The target was a Rieske (2Fe-2S) protein from Planctomycetota.

Target sequence: MAAVNLIEATAVPTGQAAEVVANGRIFAVFNVDGQFRVIDGICPHAGGPLGKGMLRGNIVTCPWHGWQFNVESGHHCLNQRLCQKTYDSRVENNQVVIDLE

Starting nanobody, numbered sequentially along the chain: QVQLVETGGGLVQAGGSLRLSCAASGNISSIIQMGWFRQAPGKQRELVAAINGEGRTYYADSVKGRFTISRDNTKGSVYLQMNSLKPEDTAVYYCAAVTRSSAGEGKAYWGRGTQVTVSS

Predicted starting complex, target first:
């Protein structure tokens, strides 16, 4: 487990999403009412950039084909078998931080 | 395994144009999308443009109308035409390719990057 700083917490205002490249990987970071949610940033459909999607509450919509995921659970809203990998996050020194295995 | 080689960077005056090229090799059949990211000094790497196998595109707002991404289906190549360049476009530009495993996990591969410098 290694701690990875993704993005300044203040760079992602509430209701906003950000795409973050860290350690050669692409993450999507969401601020849902002050709670930072982090998922794998690559949409499983066609590789679309989830961190550039539209966030409404806990639901992100991929900009390419409109697939929707709950950012807290990672599950696709219509097909529960599809689940984006999620990462527990915390804020340390104004940084959204995850642990990578 | 996918390897990516970028070409076409350089120094250009503001208002000018450059065309970046990226050639993929290795397991190119596994690539589901390719794109360009850029990183300016002191900033995070950011997505500039991407294109998938269907030809669907994404552009960052800061480059819409000025940059065009395209691909050559037969060669695993992607191109970025950059017009009306601004000093703010100065960055190292990285080609990226995204693959997906049978388990649905996406993986990104990166080139070494090519420097684009826009002088005012």
């Amino acid at each position: 487990m290694a701690a990875v700083n993704l993005i300044e917490a203040t760079a992602v205002p509430t209701g906003q999403a950000a795409e973050v490249v860290a350690n050669g990987r692409i993450f999507a970071v969401f601020n849902v009412d002050g709670q930072f949610r982090v998922i794998d940033g690559i949409c499983p459909h066609a590789g679309g950039p989830l961190g550039k999607g539209m966030l409404r509450g806990n639901i992100v919509t991929c900009p390419w084909h409109g697939w929707q995921f709950n950012v807290e659970s990672g599950h696709h809203c219509l097909n529960q078998r599809l689940c984006q990998k999620t990462y527990d996050s915390r804020v340390e020194n104004n940084q959204v931080v995850i642990d990578l295995e | 395994q996918v390897q990516l080689v970028e070409t076409g960077g350089g120094l250009v005056q503001a208002g000018g144009s450059l065309r970046l090229s990226c050639a993929a090799s290795g397991n190119i059949s596994s690539i589901i999308q390719m794109g360009w990211f850029r990183q300016a000094p002191g900033k995070q790497r950011e997505l500039v443009a991407a294109i998938n196998g269907e030809g669907r595109t994404y552009y960052a707002d800061s480059v819409k109308g000025r940059f065009t991404i395209s691909r050559d289906n037969t060669k695993g190549s992607v191109y970025l035409q950059m017009n009306s360049l601004k000093p703010e476009d100065t960055a190292v530009y990285y080609c990226a390719a995204v693959t997906r495993s049978s388990a649905g996990e996406g993986k990104a591969y990166w080139g070494r990057g090519t420097q684009v410098t826009v002088s005012s």

Nothing was measured in a laboratory: every structure and every outcome was a computed prediction.

## Mutant 1: I51D

The predicted affinity conferred by I51D fell far below that of the starting design, the first incumbent. I51, in CDR2, only grazed target W64, and the mutant could not be placed reliably on the target. This position usually faces into a nanobody's core, so a charge there may have disturbed the support for CDR2.

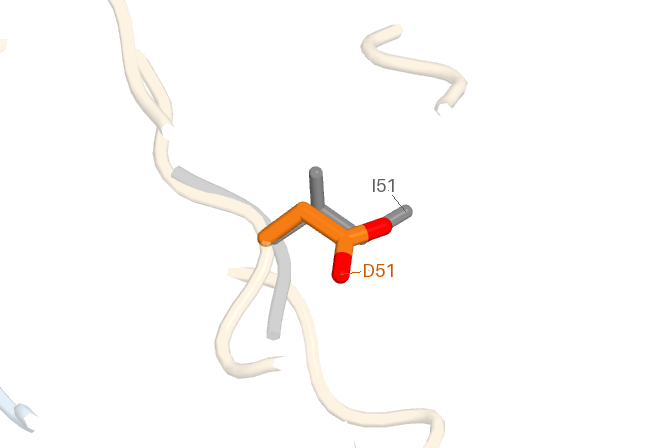
I51D overlaid on the earlier pose, with the old side chain gray and the new one orange; target residues, blue in other close-ups, are too distant to appear. Only one of the repeated predictions is pictured each time, with dashes for its possible hydrogen bonds; the text follows the consensus of the predictions, so the two can differ.

## Mutant 2: G106D

Once G106D was introduced, the nanobody became a much weaker predicted binder. G106, in CDR3, had lightly touched target D40 and I42; with aspartate, no dependable binding arrangement emerged. Repulsion from target D40 was a plausible cause.

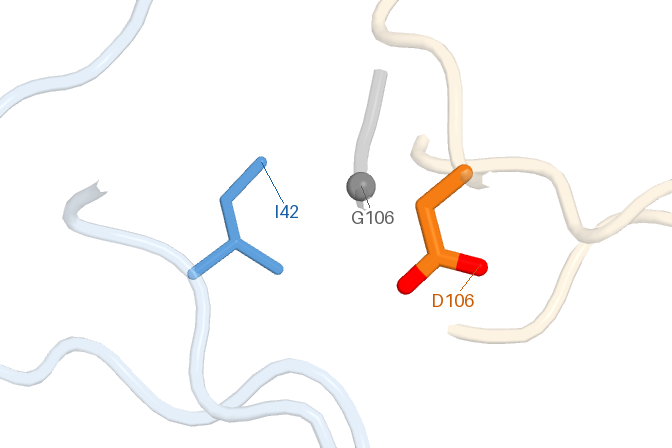
G106D overlaid on the earlier pose, beside target I42.

## Mutant 3: R100Q

The modelled complex with the R100Q mutant was far less tight than the incumbent's. R100, in CDR3, had rested against target P44 and H45 and hydrogen-bonded to their backbone. The mutant's placement was uncertain, perhaps because shorter, neutral glutamine could not replace arginine's reach and multiple hydrogen-bond donors.

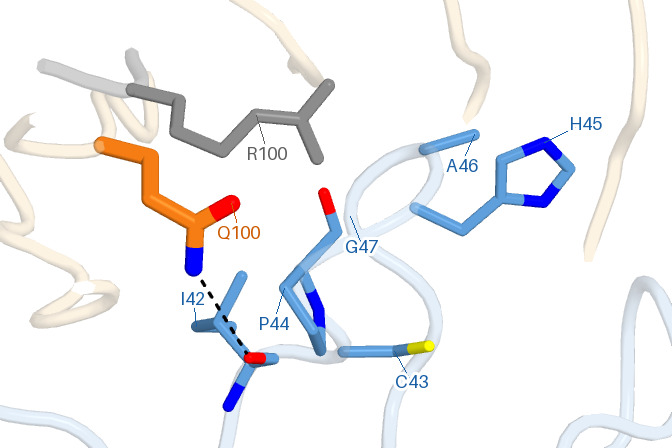
R100Q beside the target loop from I42 to G47.

## Mutant 4: T57M

The T57M mutant versus the incumbent: the two were predicted to bind about equally, and T57 stayed. This CDR2 position hydrogen-bonded to target W64 through its own backbone, and methionine preserved that bond. Binder R100 lost its packing against target H45 at no evident cost.

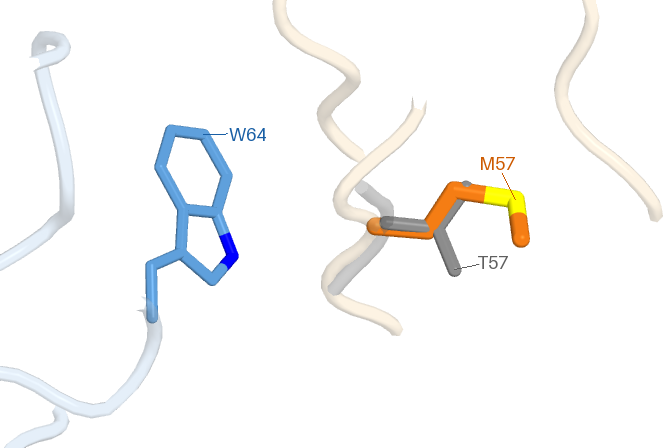
T57M beside target W64.

## Mutant 5: A50L

The computed effect of A50L on target engagement was a large reduction. The small methyl group of A50, in CDR2, had sat against target W64. Leucine left the complex without a reliable model, which suggested too little room beside the tryptophan ring.

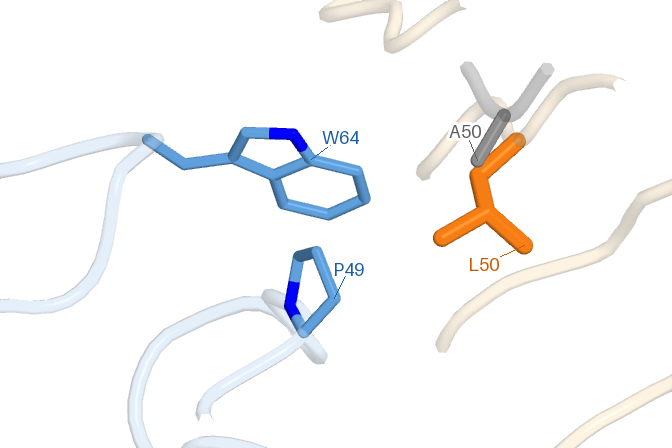
A50L with target P49 and W64.

## Mutant 6: Y58D

The binder bearing Y58D was expected to engage the target far less tightly than the incumbent. Y58, in CDR2, had lain against target K52 and W64, whereas the mutant found no convincing placement. Aspartate might in principle pair with lysine, but that apparently could not make up for putting a small, charged group on a packing surface.

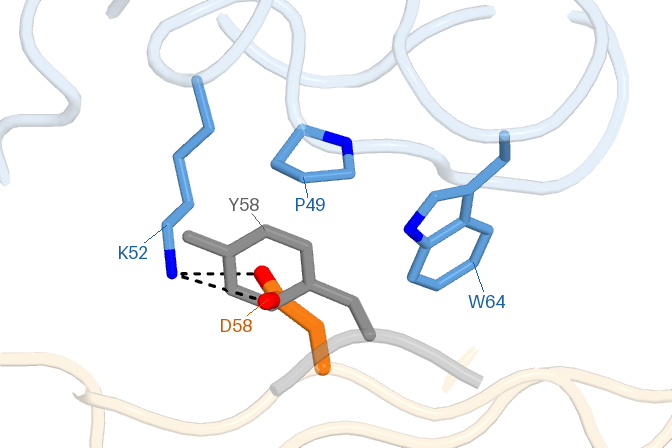
Y58D with target P49, K52 and W64.

## Mutant 7: G106F

The predicted affinity conferred by G106F roughly equalled the incumbent's, and the mutation was not kept. Where glycine had hardly touched the target, phenylalanine packed against target I42 and P44. However, binder I32 lost contact with target A46 and G47, and binder R56 with target H65, so gains and losses may have cancelled. Tolerance of this large ring suggested that aspartate's problem here had been charge rather than size.

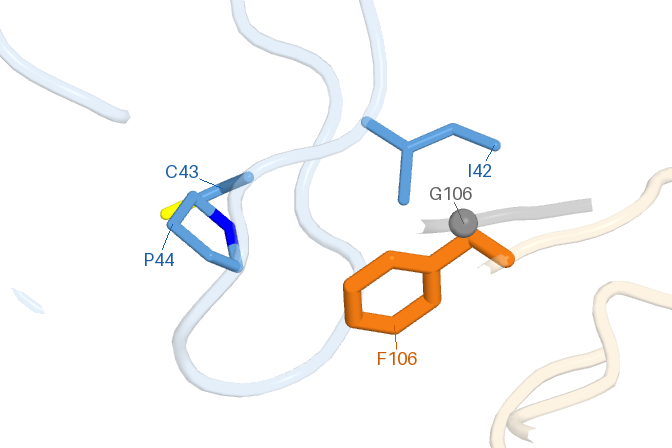
G106F with target I42, C43 and P44.

## Mutant 8: T57A

Once T57A was introduced, the nanobody became a weaker binder in the prediction. The backbone hydrogen bond to target W64 gave way to a marginal contact. Binder R100 also stopped packing against target H45, but that had happened harmlessly with T57M. Threonine and methionine may both have held the CDR2 backbone in position better than alanine did.

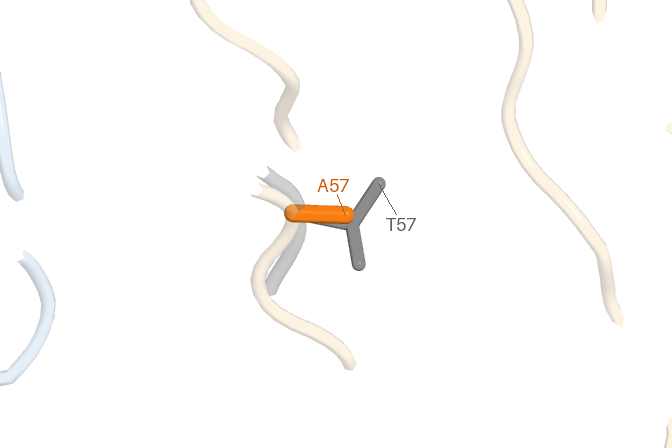
T57A, with no target residue near enough to be drawn.

## Mutant 9: R56Y

The modelled complex with the R56Y mutant was tighter than the incumbent's, and this mutant became the new incumbent. R56, in CDR2, had packed against target W64 and H65 and hydrogen-bonded to the backbone of that tryptophan. Tyrosine kept both packing contacts without the bond. A flat, less flexible side chain probably suited the two aromatic rings well enough to outweigh the loss.

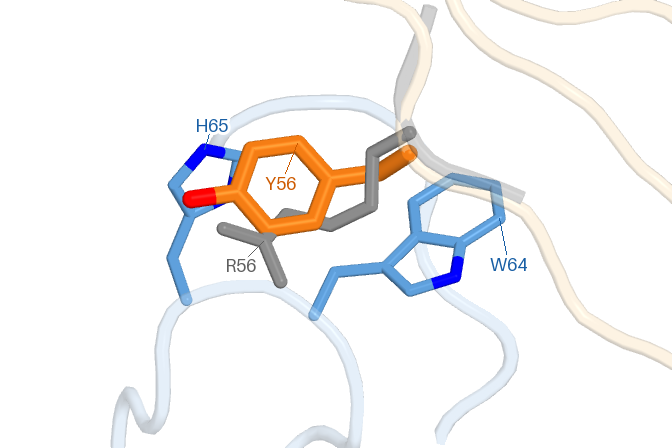
R56Y with target W64 and H65.

## Mutant 10: Y58T

So, Y58T versus the new incumbent: predicted binding was about the same, and Y58 stayed. In the incumbent, tyrosine lay against target P49, K52 and W64. Threonine kept the first two contacts and hydrogen-bonded to the tryptophan, while binder L47 lost its contact with target P49. Together with Y58D, tested before R56Y was present, this suggested that the site could do without a ring but disfavored a negative charge.

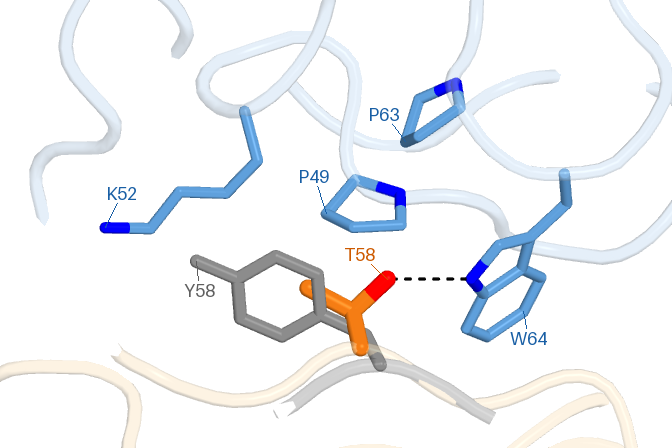
Y58T with target P49, K52, P63 and W64.

## Mutant 11: I51D

The effect of I51D, now on the R56Y background, was again a steep fall in predicted engagement. Isoleucine's faint touch on target W64 was replaced by no consistent contact, and binder E54 lost its hydrogen bond to target H65. That change three residues away fitted the idea that I51 supported the shape of CDR2.

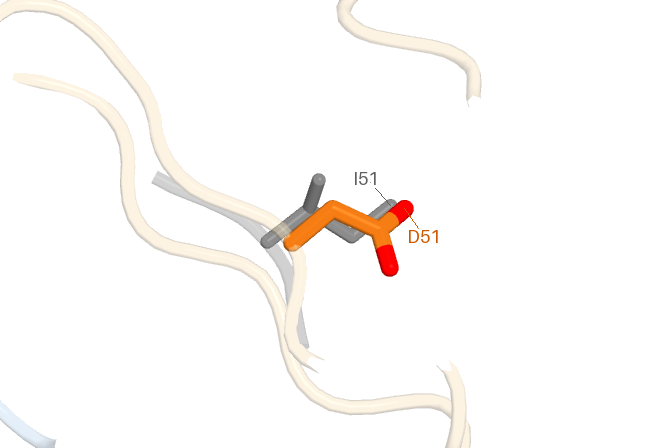
I51D, with no target residue within drawing distance.

## Mutant 12: A50Y

The binder bearing A50Y was predicted to engage the target much less tightly than the incumbent. Alanine had touched only target W64; tyrosine also reached target E19 and P49 and hydrogen-bonded to the glutamate. Binder N52 gained a hydrogen bond to the backbone of target A46, but binder framework residue L47 lost its packing against target E19 and P49. As with leucine, bulk probably crowded a close-fitting patch, despite the added contacts.

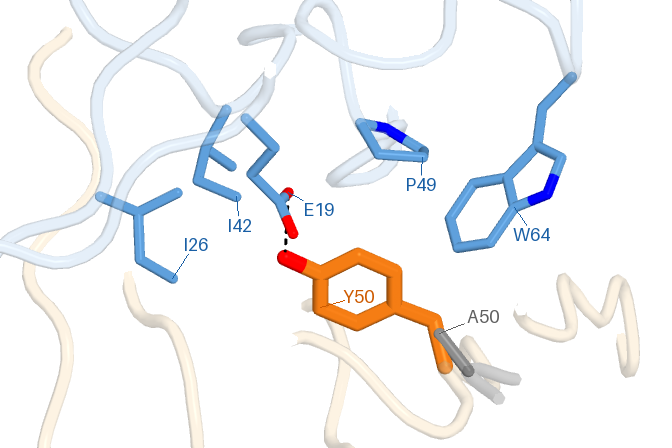
A50Y with target E19, I26, I42, P49 and W64.

## Mutant 13: G104D

The predicted affinity conferred by G104D exceeded the incumbent's, and the mutation was carried forward with R56Y. This CDR3 residue itself did little at the interface: glycine had brushed target P44, and aspartate brushed target D40.

The larger changes lay around it. Binder A103 now packed against target I42, the backbone of binder E105 hydrogen-bonded to target R25, and binder G106 formed a backbone-to-backbone bond with target I26. Binder E105 also no longer sat close to the like charge of target D40, although binder A108 lost its packing against target I26. Replacing flexible glycine may have favored a loop shape that lay better along the target strand.

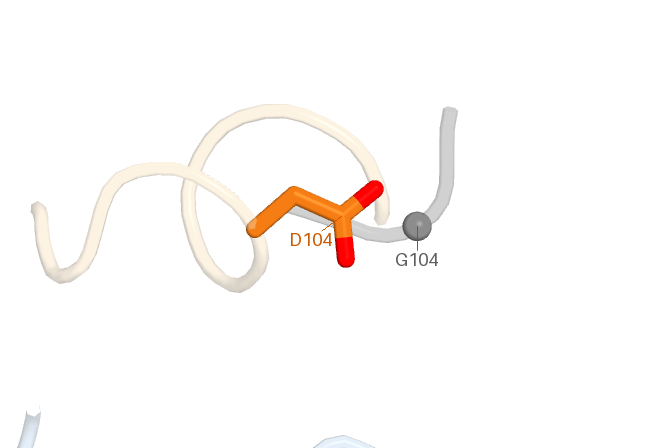
G104D with the old binder overlaid on the new pose and no target residue close enough to be drawn.

## Mutant 14: A108T

Once A108T was introduced, the nanobody was expected to be a far weaker binder. A108, in CDR3, had made a backbone-to-backbone hydrogen bond with target G24, and the mutant had no trustworthy placement. Threonine's branched side chain may have prevented the close approach that such a bond requires.

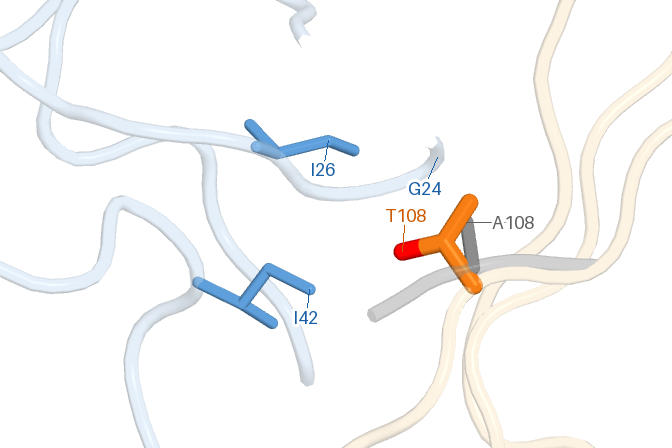
A108T overlaid on the earlier pose, with target G24, I26 and I42.

## Mutant 15: E54Y

The computed complex with the E54Y mutant was much weaker than the incumbent's. E54, in CDR2, had hydrogen-bonded to target H65; with tyrosine, the binding geometry was unresolved. A carboxylate is a good partner for histidine, and the bulky ring probably could not reproduce that interaction, even though tyrosine had suited nearby binder position 56.

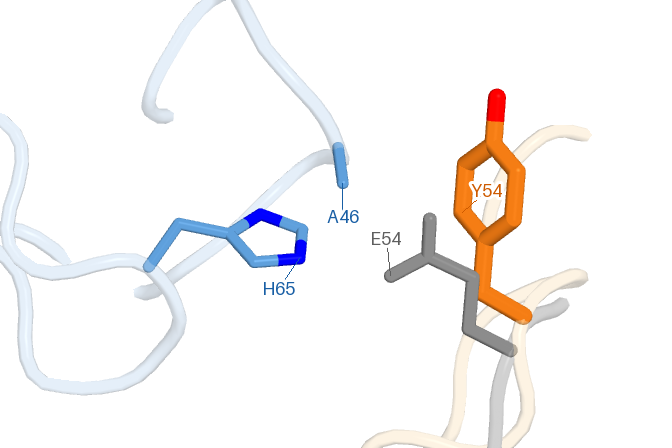
E54Y with target A46 and H65.

## Mutant 16: N52Y

The N52Y mutant versus the incumbent: the mutant was predicted to bind far more weakly. Compact N52, in CDR2, had nestled against target W64, and tyrosine yielded no well-defined complex. As at binder position 50, lack of space was the likely explanation.

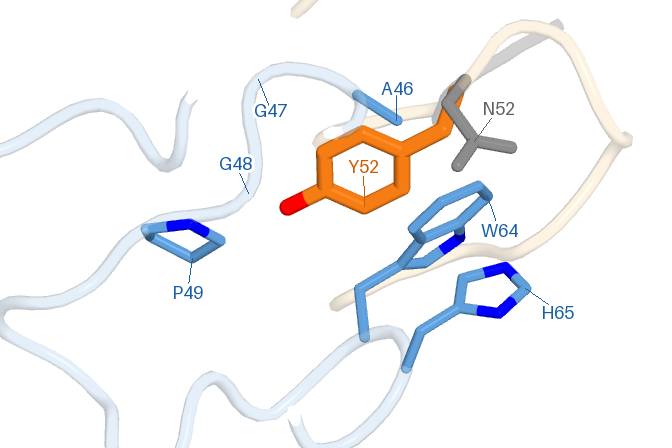
N52Y with target A46 to P49, W64 and H65.

## Mutant 17: R100I

The effect of R100I on modelled engagement was a large loss relative to the incumbent. Arginine had still hydrogen-bonded to the backbone of target P44 and H45, which isoleucine's side chain cannot do, and the mutant could not be positioned with confidence. With both a polar and a hydrophobic replacement faring badly, arginine's long, charged donor appeared to matter.

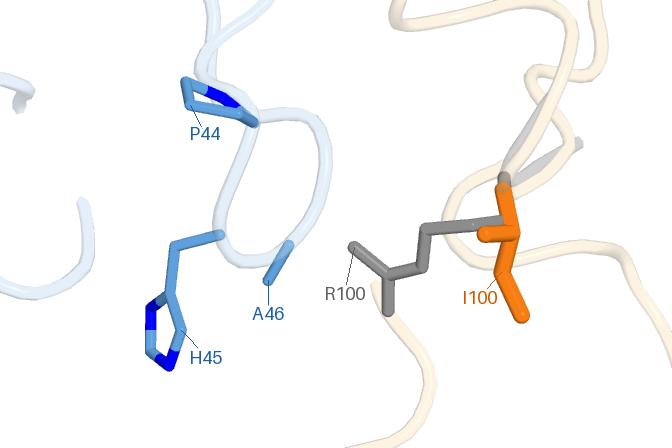
R100I with target P44, H45 and A46.

## What the predictions favored

The best design overall was R56Y+G104D, predicted to bind far more tightly than the starting nanobody, with a confidently modelled interface.

Final sequence: QVQLVETGGGLVQAGGSLRLSCAASGNISSIIQMGWFRQAPGKQRELVAAINGEGYTYYADSVKGRFTISRDNTKGSVYLQMNSLKPEDTAVYYCAAVTRSSADEGKAYWGRGTQVTVSS

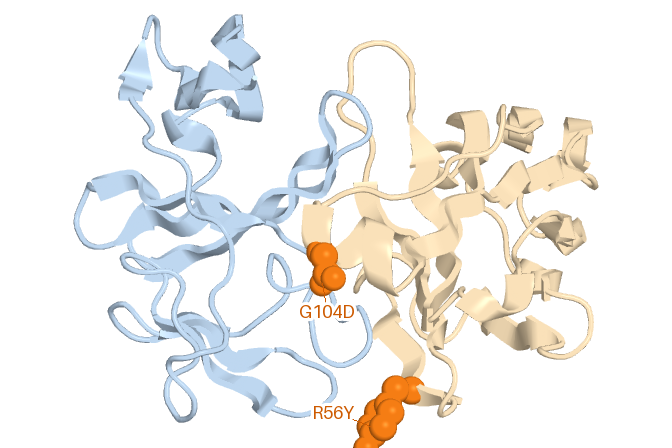
The whole final complex, with the target pale blue, the binder pale orange and the side chains of R56Y+G104D as orange spheres.

The predictions favored a CDR2 fitted closely around target W64 and H65. On the binder, this meant small A50, compact N52, hydrogen-bonding E54 and an aromatic ring at 56, apparently supported by hydrophobic I51. Position 57 accepted threonine or methionine, which both preserved its backbone bond, and position 58 accepted tyrosine or threonine.

In CDR3, they favored arginine at 100, reaching the backbone of target P44 and H45, along with aspartate at 104 and alanine at 108, in a loop whose backbone bonded to target G24, R25 and I26. Binder I32 and Q33 in CDR1 and framework residues F37, Q44, R45, L47 and W110 also contacted the target, but their preferences were untested.

The changes to avoid in the binder were added bulk at 50, 52 or 108, aspartate at 51, 58 or 106, alanine at 57, and loss of the hydrogen-bonding glutamate at 54 or arginine at 100.